# Substitutions in a minibinder against dephospho-CoA kinase

A leucine on one of the target's helices stood out at this site, with side chains from separate binder helices gathered around it. The target was dephospho-CoA kinase from Acidobacteriota, and the binder was a helical miniprotein of 86 residues. Nothing was measured experimentally; all structures and binding effects were computational predictions.

Target sequence: MVPSPSPACSPTRYGRRGSGGVSSVLRVGLTGGVASGKSTVAKMLAGRGAVCLDADQVVAALYGPGQPGALIVAEVVGGEVLAGDGSVDRARLAARILEDAALRQRLEARVHPLVRAEIRAFFQRLAAAPTPPAVAVVEAALLVETGSYRDFDALVVVVSPLALRRQRALAAGWPAARFDGVVAAQASDEERRRVAQFVITNDGDLANLEGQVAALWERLLAQAAEQ

Starting binder: SENELTPEQEEAAKEIYELQKKASDIREEDDSKAAEYLNKALDLVRKYFNSEEKQKRLFAYLARKYGPDAAELLRAVIEEYARKIL

In silico complex, binder last:
């Protein structure tokens, strides 16, 4: 189910509140470490009626050719960190912001509001739809690390044994060293559990995962009804 | 030569490699200590390899001395760190 939101959606909407007592959409953050299976959980929730946004893809798109993120990077950092097609070269950008903390802070100040605005617009469009979903999910890898999980009504964390995650990453074509480096730079599952409202354990059994997602879905619907 | 590290950079590169190994070895036992080792490695990158060109030399050194996986691991760490703050 895909809503047809208005581009001019306003946070103050007289008719929505007075015309049917429509509750706000429950805003769920969904996260997990690399190769934990968070995208699989997102798809299962979508199959049950959630509307999902992949925030990592939103960020990637913002750094595409001619996109607002790429334009900001060119303005703040310089065109030398762009690839030939005008997209942001993530490795070059990483090197530049690692060497210059003041530059990093200036770039963050410009980019973070842009990402936050995209996520806010997503929720606003859903809330303004003729039949708003009860639950909307934003999937993102770094909600715990950035503290941005606090922006949501609920946080769902997908955890999985490191060995199994590694196996999945390698099967997907990742070099082992790349997986190991990403894990080293991300939060641990222990850190994720500390802030999670709901934990889904992906032990490799798809039927078990589906069962946990079914139980989660009922709990999310109950929370959405209480809003 | 343009492709060689100074002696000071070479010592830093060796220490970066050892810190990455320490972080990997302790991760399952102590997340905070693993993060501390990683941050120390990144501090050395900031201090001795403070440009894209210098970082490319670091990666080349690590690949030659310790194998291509050592370079790829550091590259992935740097890129993910940048993703975390952006």
């Amino acid at each position: 189910m895909v809503p047809s939101p208005s581009p001019a959606c306003s946070p103050t909407r007289y008719g929505r509140r007075g015309s049917g007592g429509v509750s706000s959409v429950l805003r769920v953050g969904l996260t997990g470490g690399v190769a934990s299976g968070k995208s699989t959980v997102a798809k299962m929730l979508a199959g049950r009626g959630a509307v999902c946004l992949d925030a990592d893809q939103v960020v990637a798109a913002l750094y595409g050719p001619g996109q607002p993120g790429a334009l900001i990077v060119a303005e703040v950092v310089g065109g030398e960190v762009l690839a030939g097609d005008g997209s942001v070269d993530r490795a070059r950008l990483a090197a530049r912001i690692l060497e210059d903390a003041a530059l990093r802070q200036r770039l963050e100040a410009r980019v973070h509001p842009l990402v936050r605005a995209e996520i806010r617009a997503f929720f606003q469009r859903l809330a303004a739809a003729p039949t708003p979903p009860a639950v909307a999910v934003v999937e993102a890898a770094l909600l715990v690390e950035t503290g941005s999980y606090r922006d949501f009504d609920a946080l769902v964390v997908v955890v999985s044994p490191l060995a199994l995650r590694r196996q999945r990453a390698l099967a997907a074509g990742w070099p082992a060293a790349r997986f190991d480096g990403v894990v080293a730079a991300q939060a641990s599952d222990e850190e994720r559990r500390r802030v999670a409202q709901f934990v889904i354990t992906n032990d490799g059994d798809l039927a078990n995962l589906e069962g946990q997602v079914a139980a989660l879905w009922e709990r999310l619907l109950a929370q959405a009804a209480e809003q | 030569s343009e492709n060689e590290l100074t002696p000071e950079q070479e010592e830093a590169a060796k220490e970066i490699y050892e810190l990455q190994k320490k972080a990997s070895d302790i991760r399952e036992e102590d997340d905070s200590k693993a993060a501390e080792y990683l941050n120390k490695a990144l501090d050395l990158v900031r201090k001795y390899f403070n440009s894209e060109e210098k970082q490319k030399r670091l990666f080349a050194y690590l690949a030659r001395k310790y194998g291509p996986d050592a370079a790829e691991l550091l590259r992935a760490v740097i890129e993910e760190y940048a993703r975390k703050i952006l």

That leucine was target L98. The binder's fourth helix supplied most of the interface, touching both the L98 region and the target stretch from A177 to Q186. Each round made one substitution in the working design, meaning the best binder predicted up to then.

## Round 1: R to D at position 83

Binder R83, in the fourth helix, formed a salt bridge with target D56 and lay against L142. Against the target, aspartate here made for a far worse predicted binder, and arginine stayed.

D83 paired with target R90 instead, while binder E80 lost contact with target V182. The new salt bridge apparently could not replace what the long, positive side chain had provided.

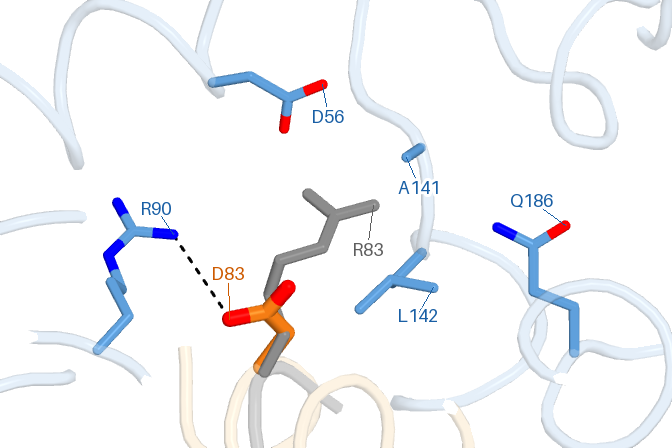
R to D at position 83, with the old side chain gray, the new one orange, and target D56, R90 and L142 among the residues in blue. Here and below, any dashes link polar atoms that lie close in one sampled model; the discussion ignores those that don't recur across predictions.

## Round 2: R to V at position 83

The same arginine, with its links to target D56 and L142, was exchanged for valine. Per the model, this probably impaired recognition of the target severely, and it was dropped.

V83 touched target L93 and A94, and binder L86 gained L143, but binder Y81 and K84 lost target L98 and E145, respectively. Both short replacements had given up D56 and L142, suggesting that reach, positive charge or both mattered here.

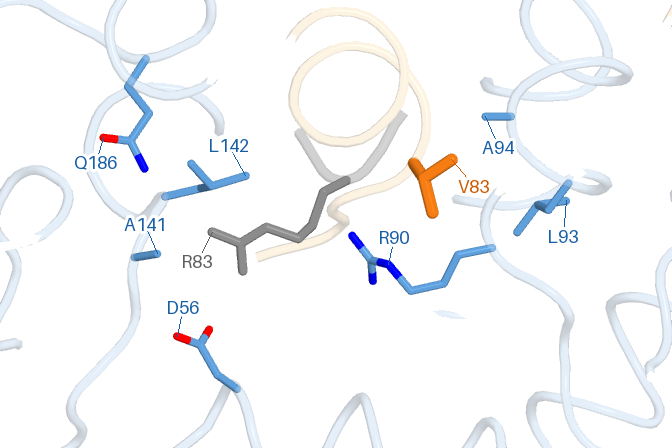
R to V at position 83, shown with target D56, L93, A94 and L142.

## Round 3: Y to N at position 81

Binder Y81, in the fourth helix, rested against target L98. The note on asparagine here was that it improved predicted affinity, and the variant became the working design.

N81 made a backbone hydrogen bond with target R104, while binder I85 and L86 gained target L107 and V111, respectively. Removing the bulky ring may have let the binder's C-terminal end settle against these hydrophobic residues.

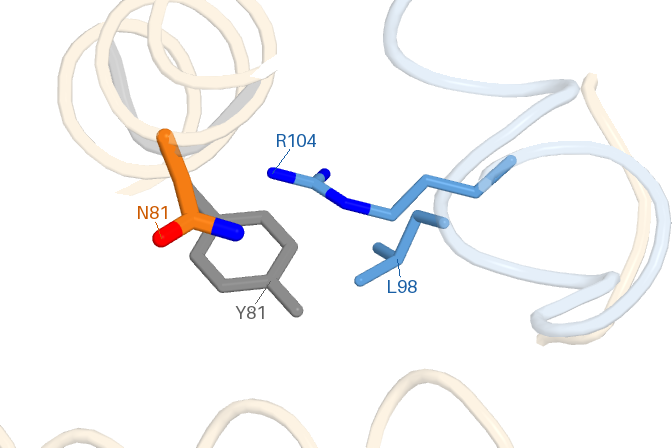
Y to N at position 81, shown with target L98 and R104.

## Round 4: E to D at position 28

Binder E28, in the first helix, only grazed target L162. Of the working design and the aspartate variant, neither was clearly the better predicted binder, so E28 remained.

D28 was just as marginally in contact with L162. Shortening a peripheral side chain while preserving its charge presumably changed little that the target could sense.

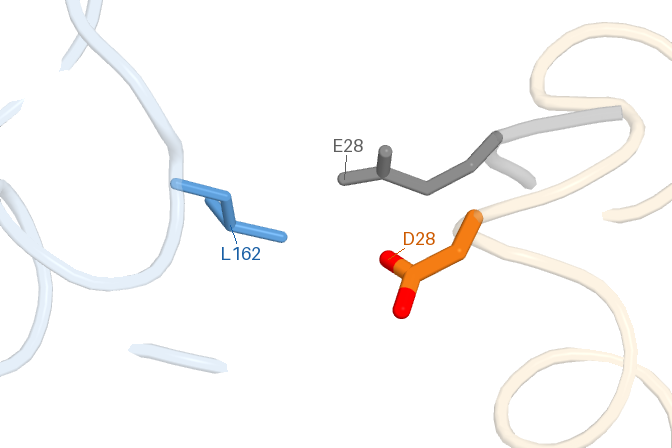
E to D at position 28, shown with target L162.

## Round 5: E to L at position 79

Binder E79, in the fourth helix, sat against target A91. Leucine amounted to a roughly neutral substitution for modelled binding and was not kept.

L79 touched target R90 as well as A91. Binder I85 gained a backbone hydrogen bond with target H112, binder L86 traded target V59 and V111 for L93, and binder I78 lost A94. These gains and losses may have cancelled.

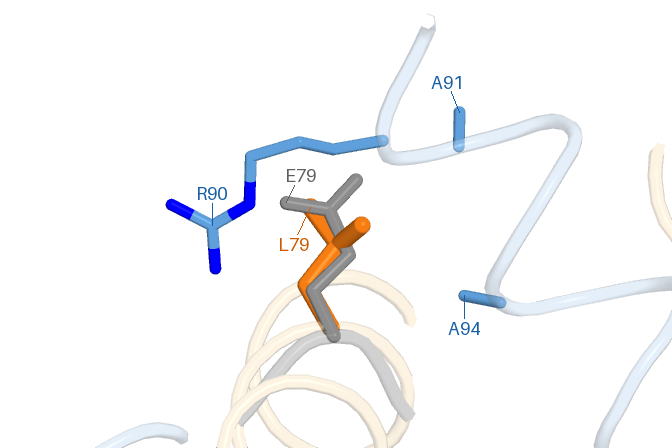
E to L at position 79, shown with target R90, A91 and A94.

## Round 6: E to Q at position 80

Binder E80, in the fourth helix, nestled among target V182, A185 and Q186 and hydrogen-bonded to Q186. Glutamine made for a much worse binder in the prediction, and glutamate was retained.

Q80 kept those neighbours but lacked the hydrogen bond. Binder R83 lost target L142 and binder L86 lost V59 and V111, although the bond from binder I85 to target H112 appeared. Since the two side chains are nearly the same size, the charged carboxylate, a strong hydrogen-bond acceptor, was probably what mattered.

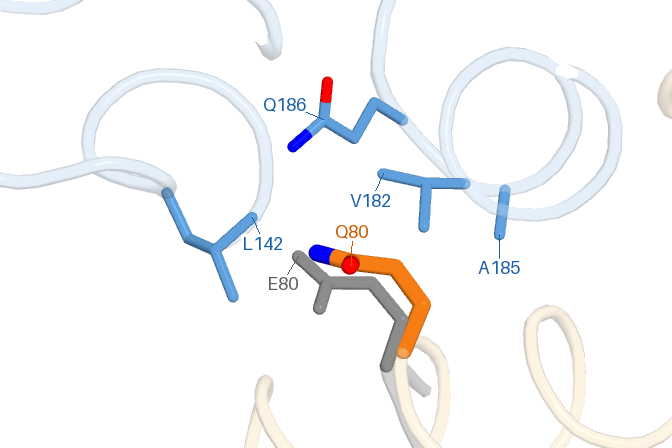
E to Q at position 80, shown with target L142, V182, A185 and Q186.

## Round 7: E to A at position 80

Alanine next replaced the glutamate that had contacted target V182, A185 and Q186. According to the model, recognition of the target probably suffered greatly, so E80 stayed.

A80 reached only V182, and contacts shifted around target A177 to A184. Like glutamine, alanine lacked both the charge and the hydrogen bond to Q186, which supported the inference that this position needed a carboxylate.

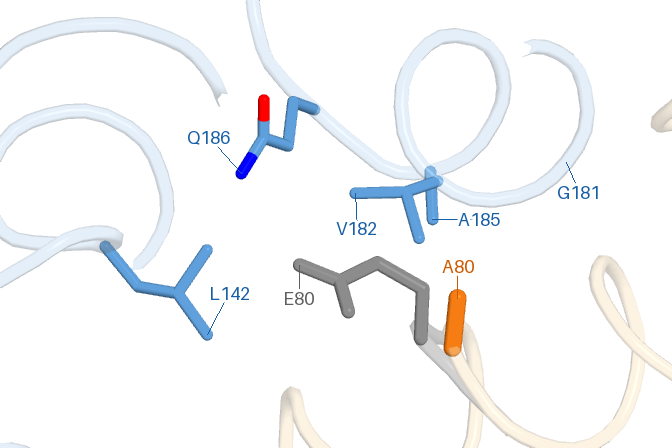
E to A at position 80, shown with target V182, A185 and Q186.

## Round 8: D to P at position 69

Binder D69, early in the fourth helix, leaned on target A177. Proline was noted as leaving predicted affinity about where it was, and it was not adopted.

P69 merely brushed A177, so that contact seemed to contribute little. Proline is often tolerated in a helix's first turn, which may explain why it did no evident harm.

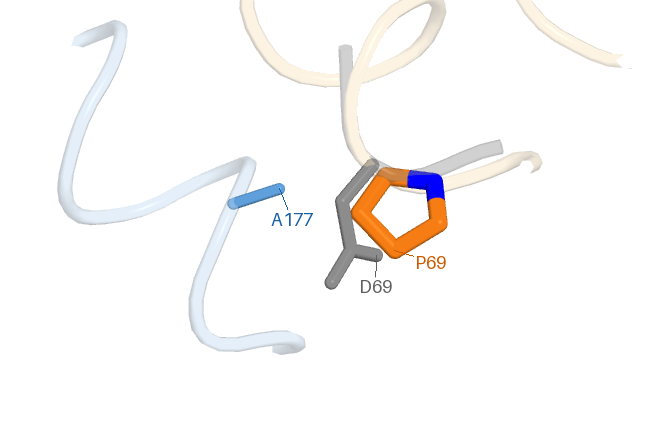
D to P at position 69, shown with target A177.

## Round 9: E to I at position 72

Binder E72, in the fourth helix, lay alongside target A177 and R178. Between the working design and the isoleucine variant, the prediction favored neither, and E72 remained.

I72 kept both contacts and added target P175. Binder I85 gained its backbone bond with target H112, while binder L73 lost G181. The added hydrophobic contact apparently brought no net benefit.

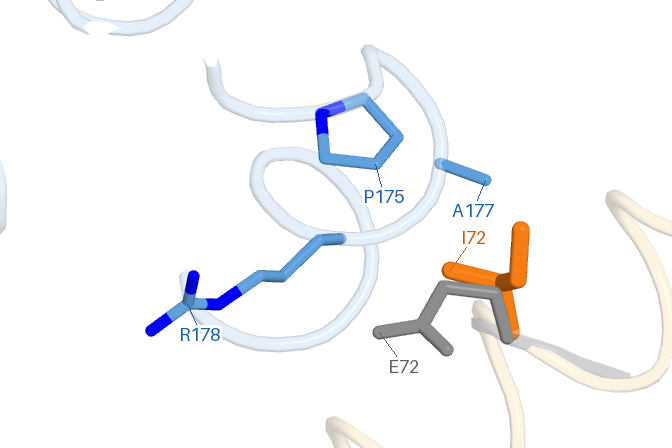
E to I at position 72, shown with target P175, A177 and R178.

## Round 10: A to E at position 76

Binder A76, in the fourth helix, fitted against target R178 and G181. Glutamate proved a large downgrade to computed binding and was discarded.

E76 touched the same residues without forming a salt bridge to R178. Among other shifts, binder E72 lost target R178 and binder N81 lost its bond with R104. A glycine such as G181 lets helices approach closely, so there was probably little room to accommodate a larger, charged group.

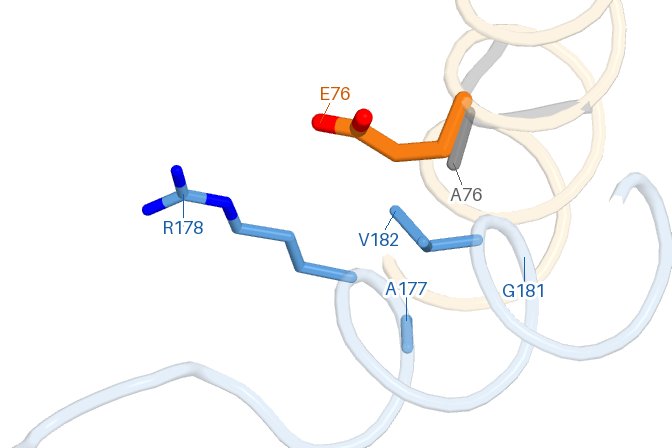
A to E at position 76, shown with target A177, R178, G181 and V182.

## Round 11: D to E at position 31

Binder D31, in the second helix, hydrogen-bonded to target S188 and formed a salt bridge with R194, while sitting against the similarly charged E191. Glutamate made for an essentially unchanged predicted binder, and D31 stayed.

E31 retained only a simple contact with S188. Relief from repulsion by E191 may have offset the lost polar bonds, or this patch may have contributed little overall.

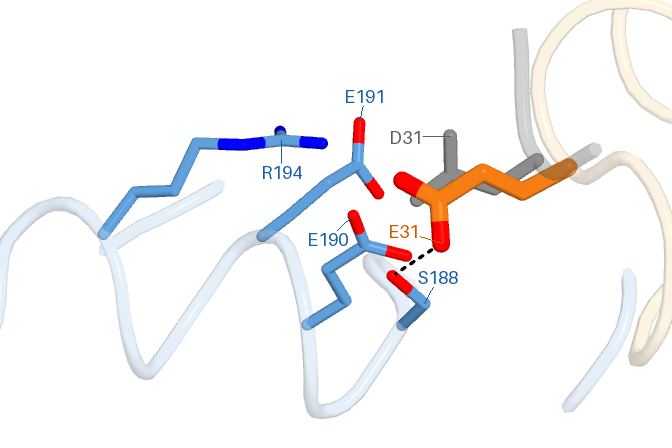
D to E at position 31, shown with target S188, E190, E191 and R194.

## Round 12: L to K at position 73

Binder L73, in the fourth helix, touched target G181. Per the model, lysine probably enhanced recognition of the target, and it joined N81 in the working design.

K73 lay against target D180, where a positive charge plausibly suited the acidic surface better than leucine, although no salt bridge appeared. Among the more distant changes, binder I85 bonded with target H112 and binder L86 traded V59 for L93. Binder N81 lost its bond with target R104, suggesting that this bond was dispensable.

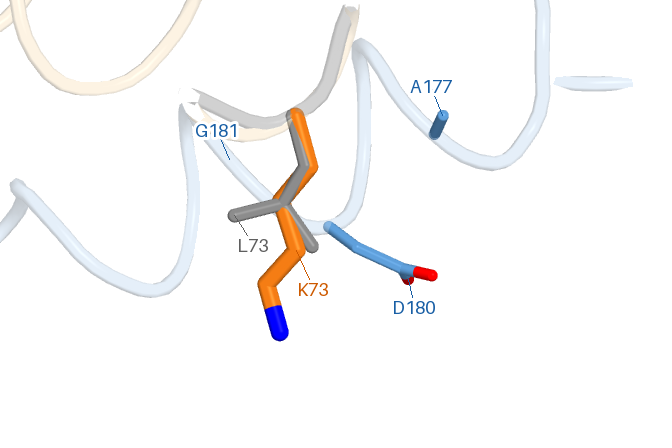
L to K at position 73, shown with target A177, D180 and G181.

## Round 13: E to Q at position 28

Binder E28 by now had no persistent partner on the target. The note on glutamine was that expected affinity stayed about the same, and the working design was left alone.

Q28 found no lasting contact either. As with aspartate, the position was probably too peripheral for the change to matter.

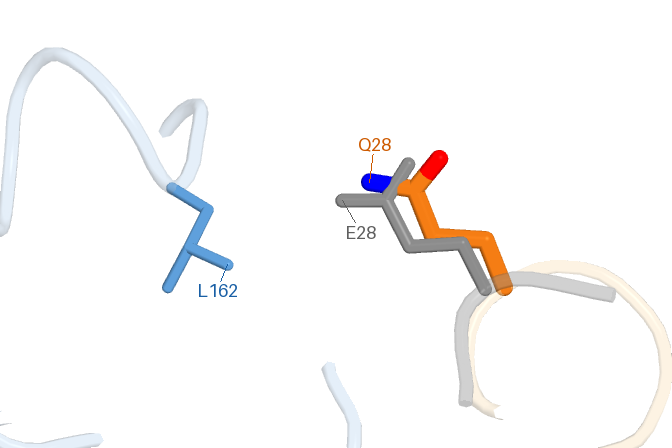
E to Q at position 28, shown with target L162.

## Round 14: E to I at position 72

Binder E72 still touched target A177 and R178 when isoleucine was tried again, now beside K73. Neither the working design nor the variant emerged as the better predicted binder, so glutamate stayed.

I72 held the same contacts. Binder E52 gained target R92, binder R27 lost A187 and S188, and binder R46 no longer sat near the positive R104. The position again seemed indifferent to this loss of charge.

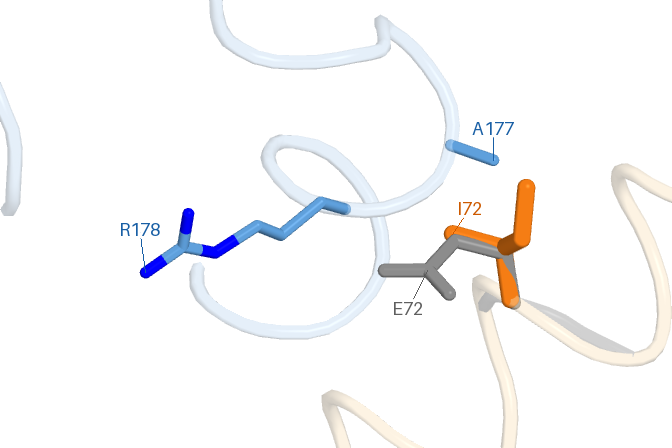
E to I at position 72, shown with target A177 and R178.

## Round 15: Q to L at position 55

Binder Q55, in the third helix, met target A95. Leucine counted as a neutral substitution for predicted binding and was not carried forward.

L55 touched A95 too, with nothing gained. Either side chain apparently served for this small contact.

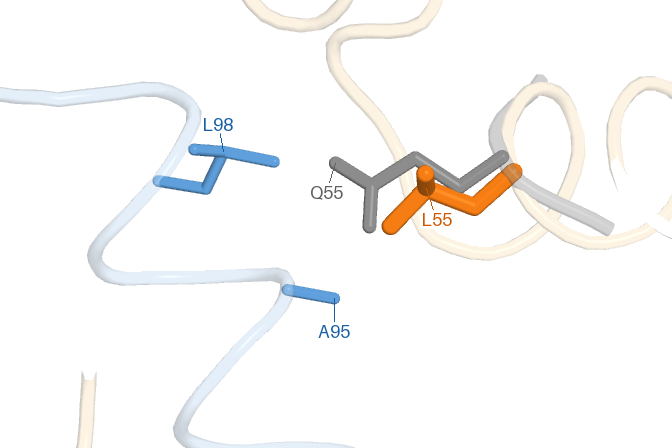
Q to L at position 55, shown with target A95 and L98.

## The resulting design

The best design carried Y to N at position 81 and L to K at position 73. It was predicted to bind far better than the starting design, and its interface was modelled with confidence.

Final binder: SENELTPEQEEAAKEIYELQKKASDIREEDDSKAAEYLNKALDLVRKYFNSEEKQKRLFAYLARKYGPDAAEKLRAVIEENARKIL

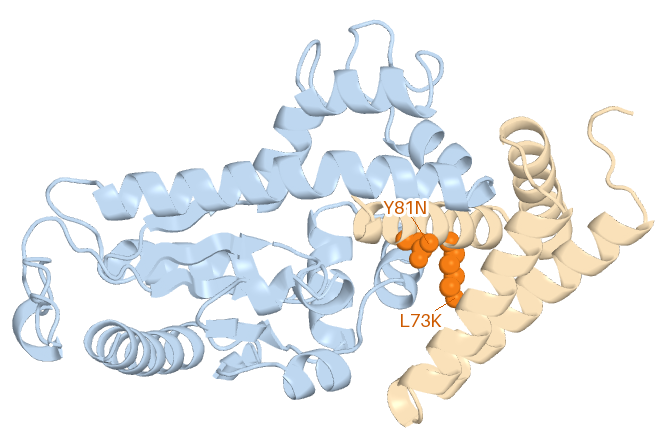
The final complex, with the target pale blue, the binder pale orange, and the substituted side chains N81 and K73 as orange spheres.

## What the target wanted from a binder

The predictions favored an interface carried by the binder's fourth helix, with small A76 against target R178 and G181, acidic E80 bonding to Q186, and long, positive R83 reaching L142. R83's salt bridge with target D56 was absent from the final model, so that pairing alone may not explain its value. Lysine was preferred to leucine at 73, beside target D180, and the smaller asparagine to tyrosine at 81.

Binder R27 hydrogen-bonded to the target backbone, binder V45 and I78 covered target L98, and binder I85 and L86 seated the C-terminal end, though none of these was varied. The substitutions tried at 28, 31, 55, 69, 72 and 79 made little predicted difference, even when they added hydrophobic surface. The changes to avoid, according to the predictions, were a bulky acid at 76, loss of the carboxylate at 80, and a short acidic or hydrophobic side chain at 83.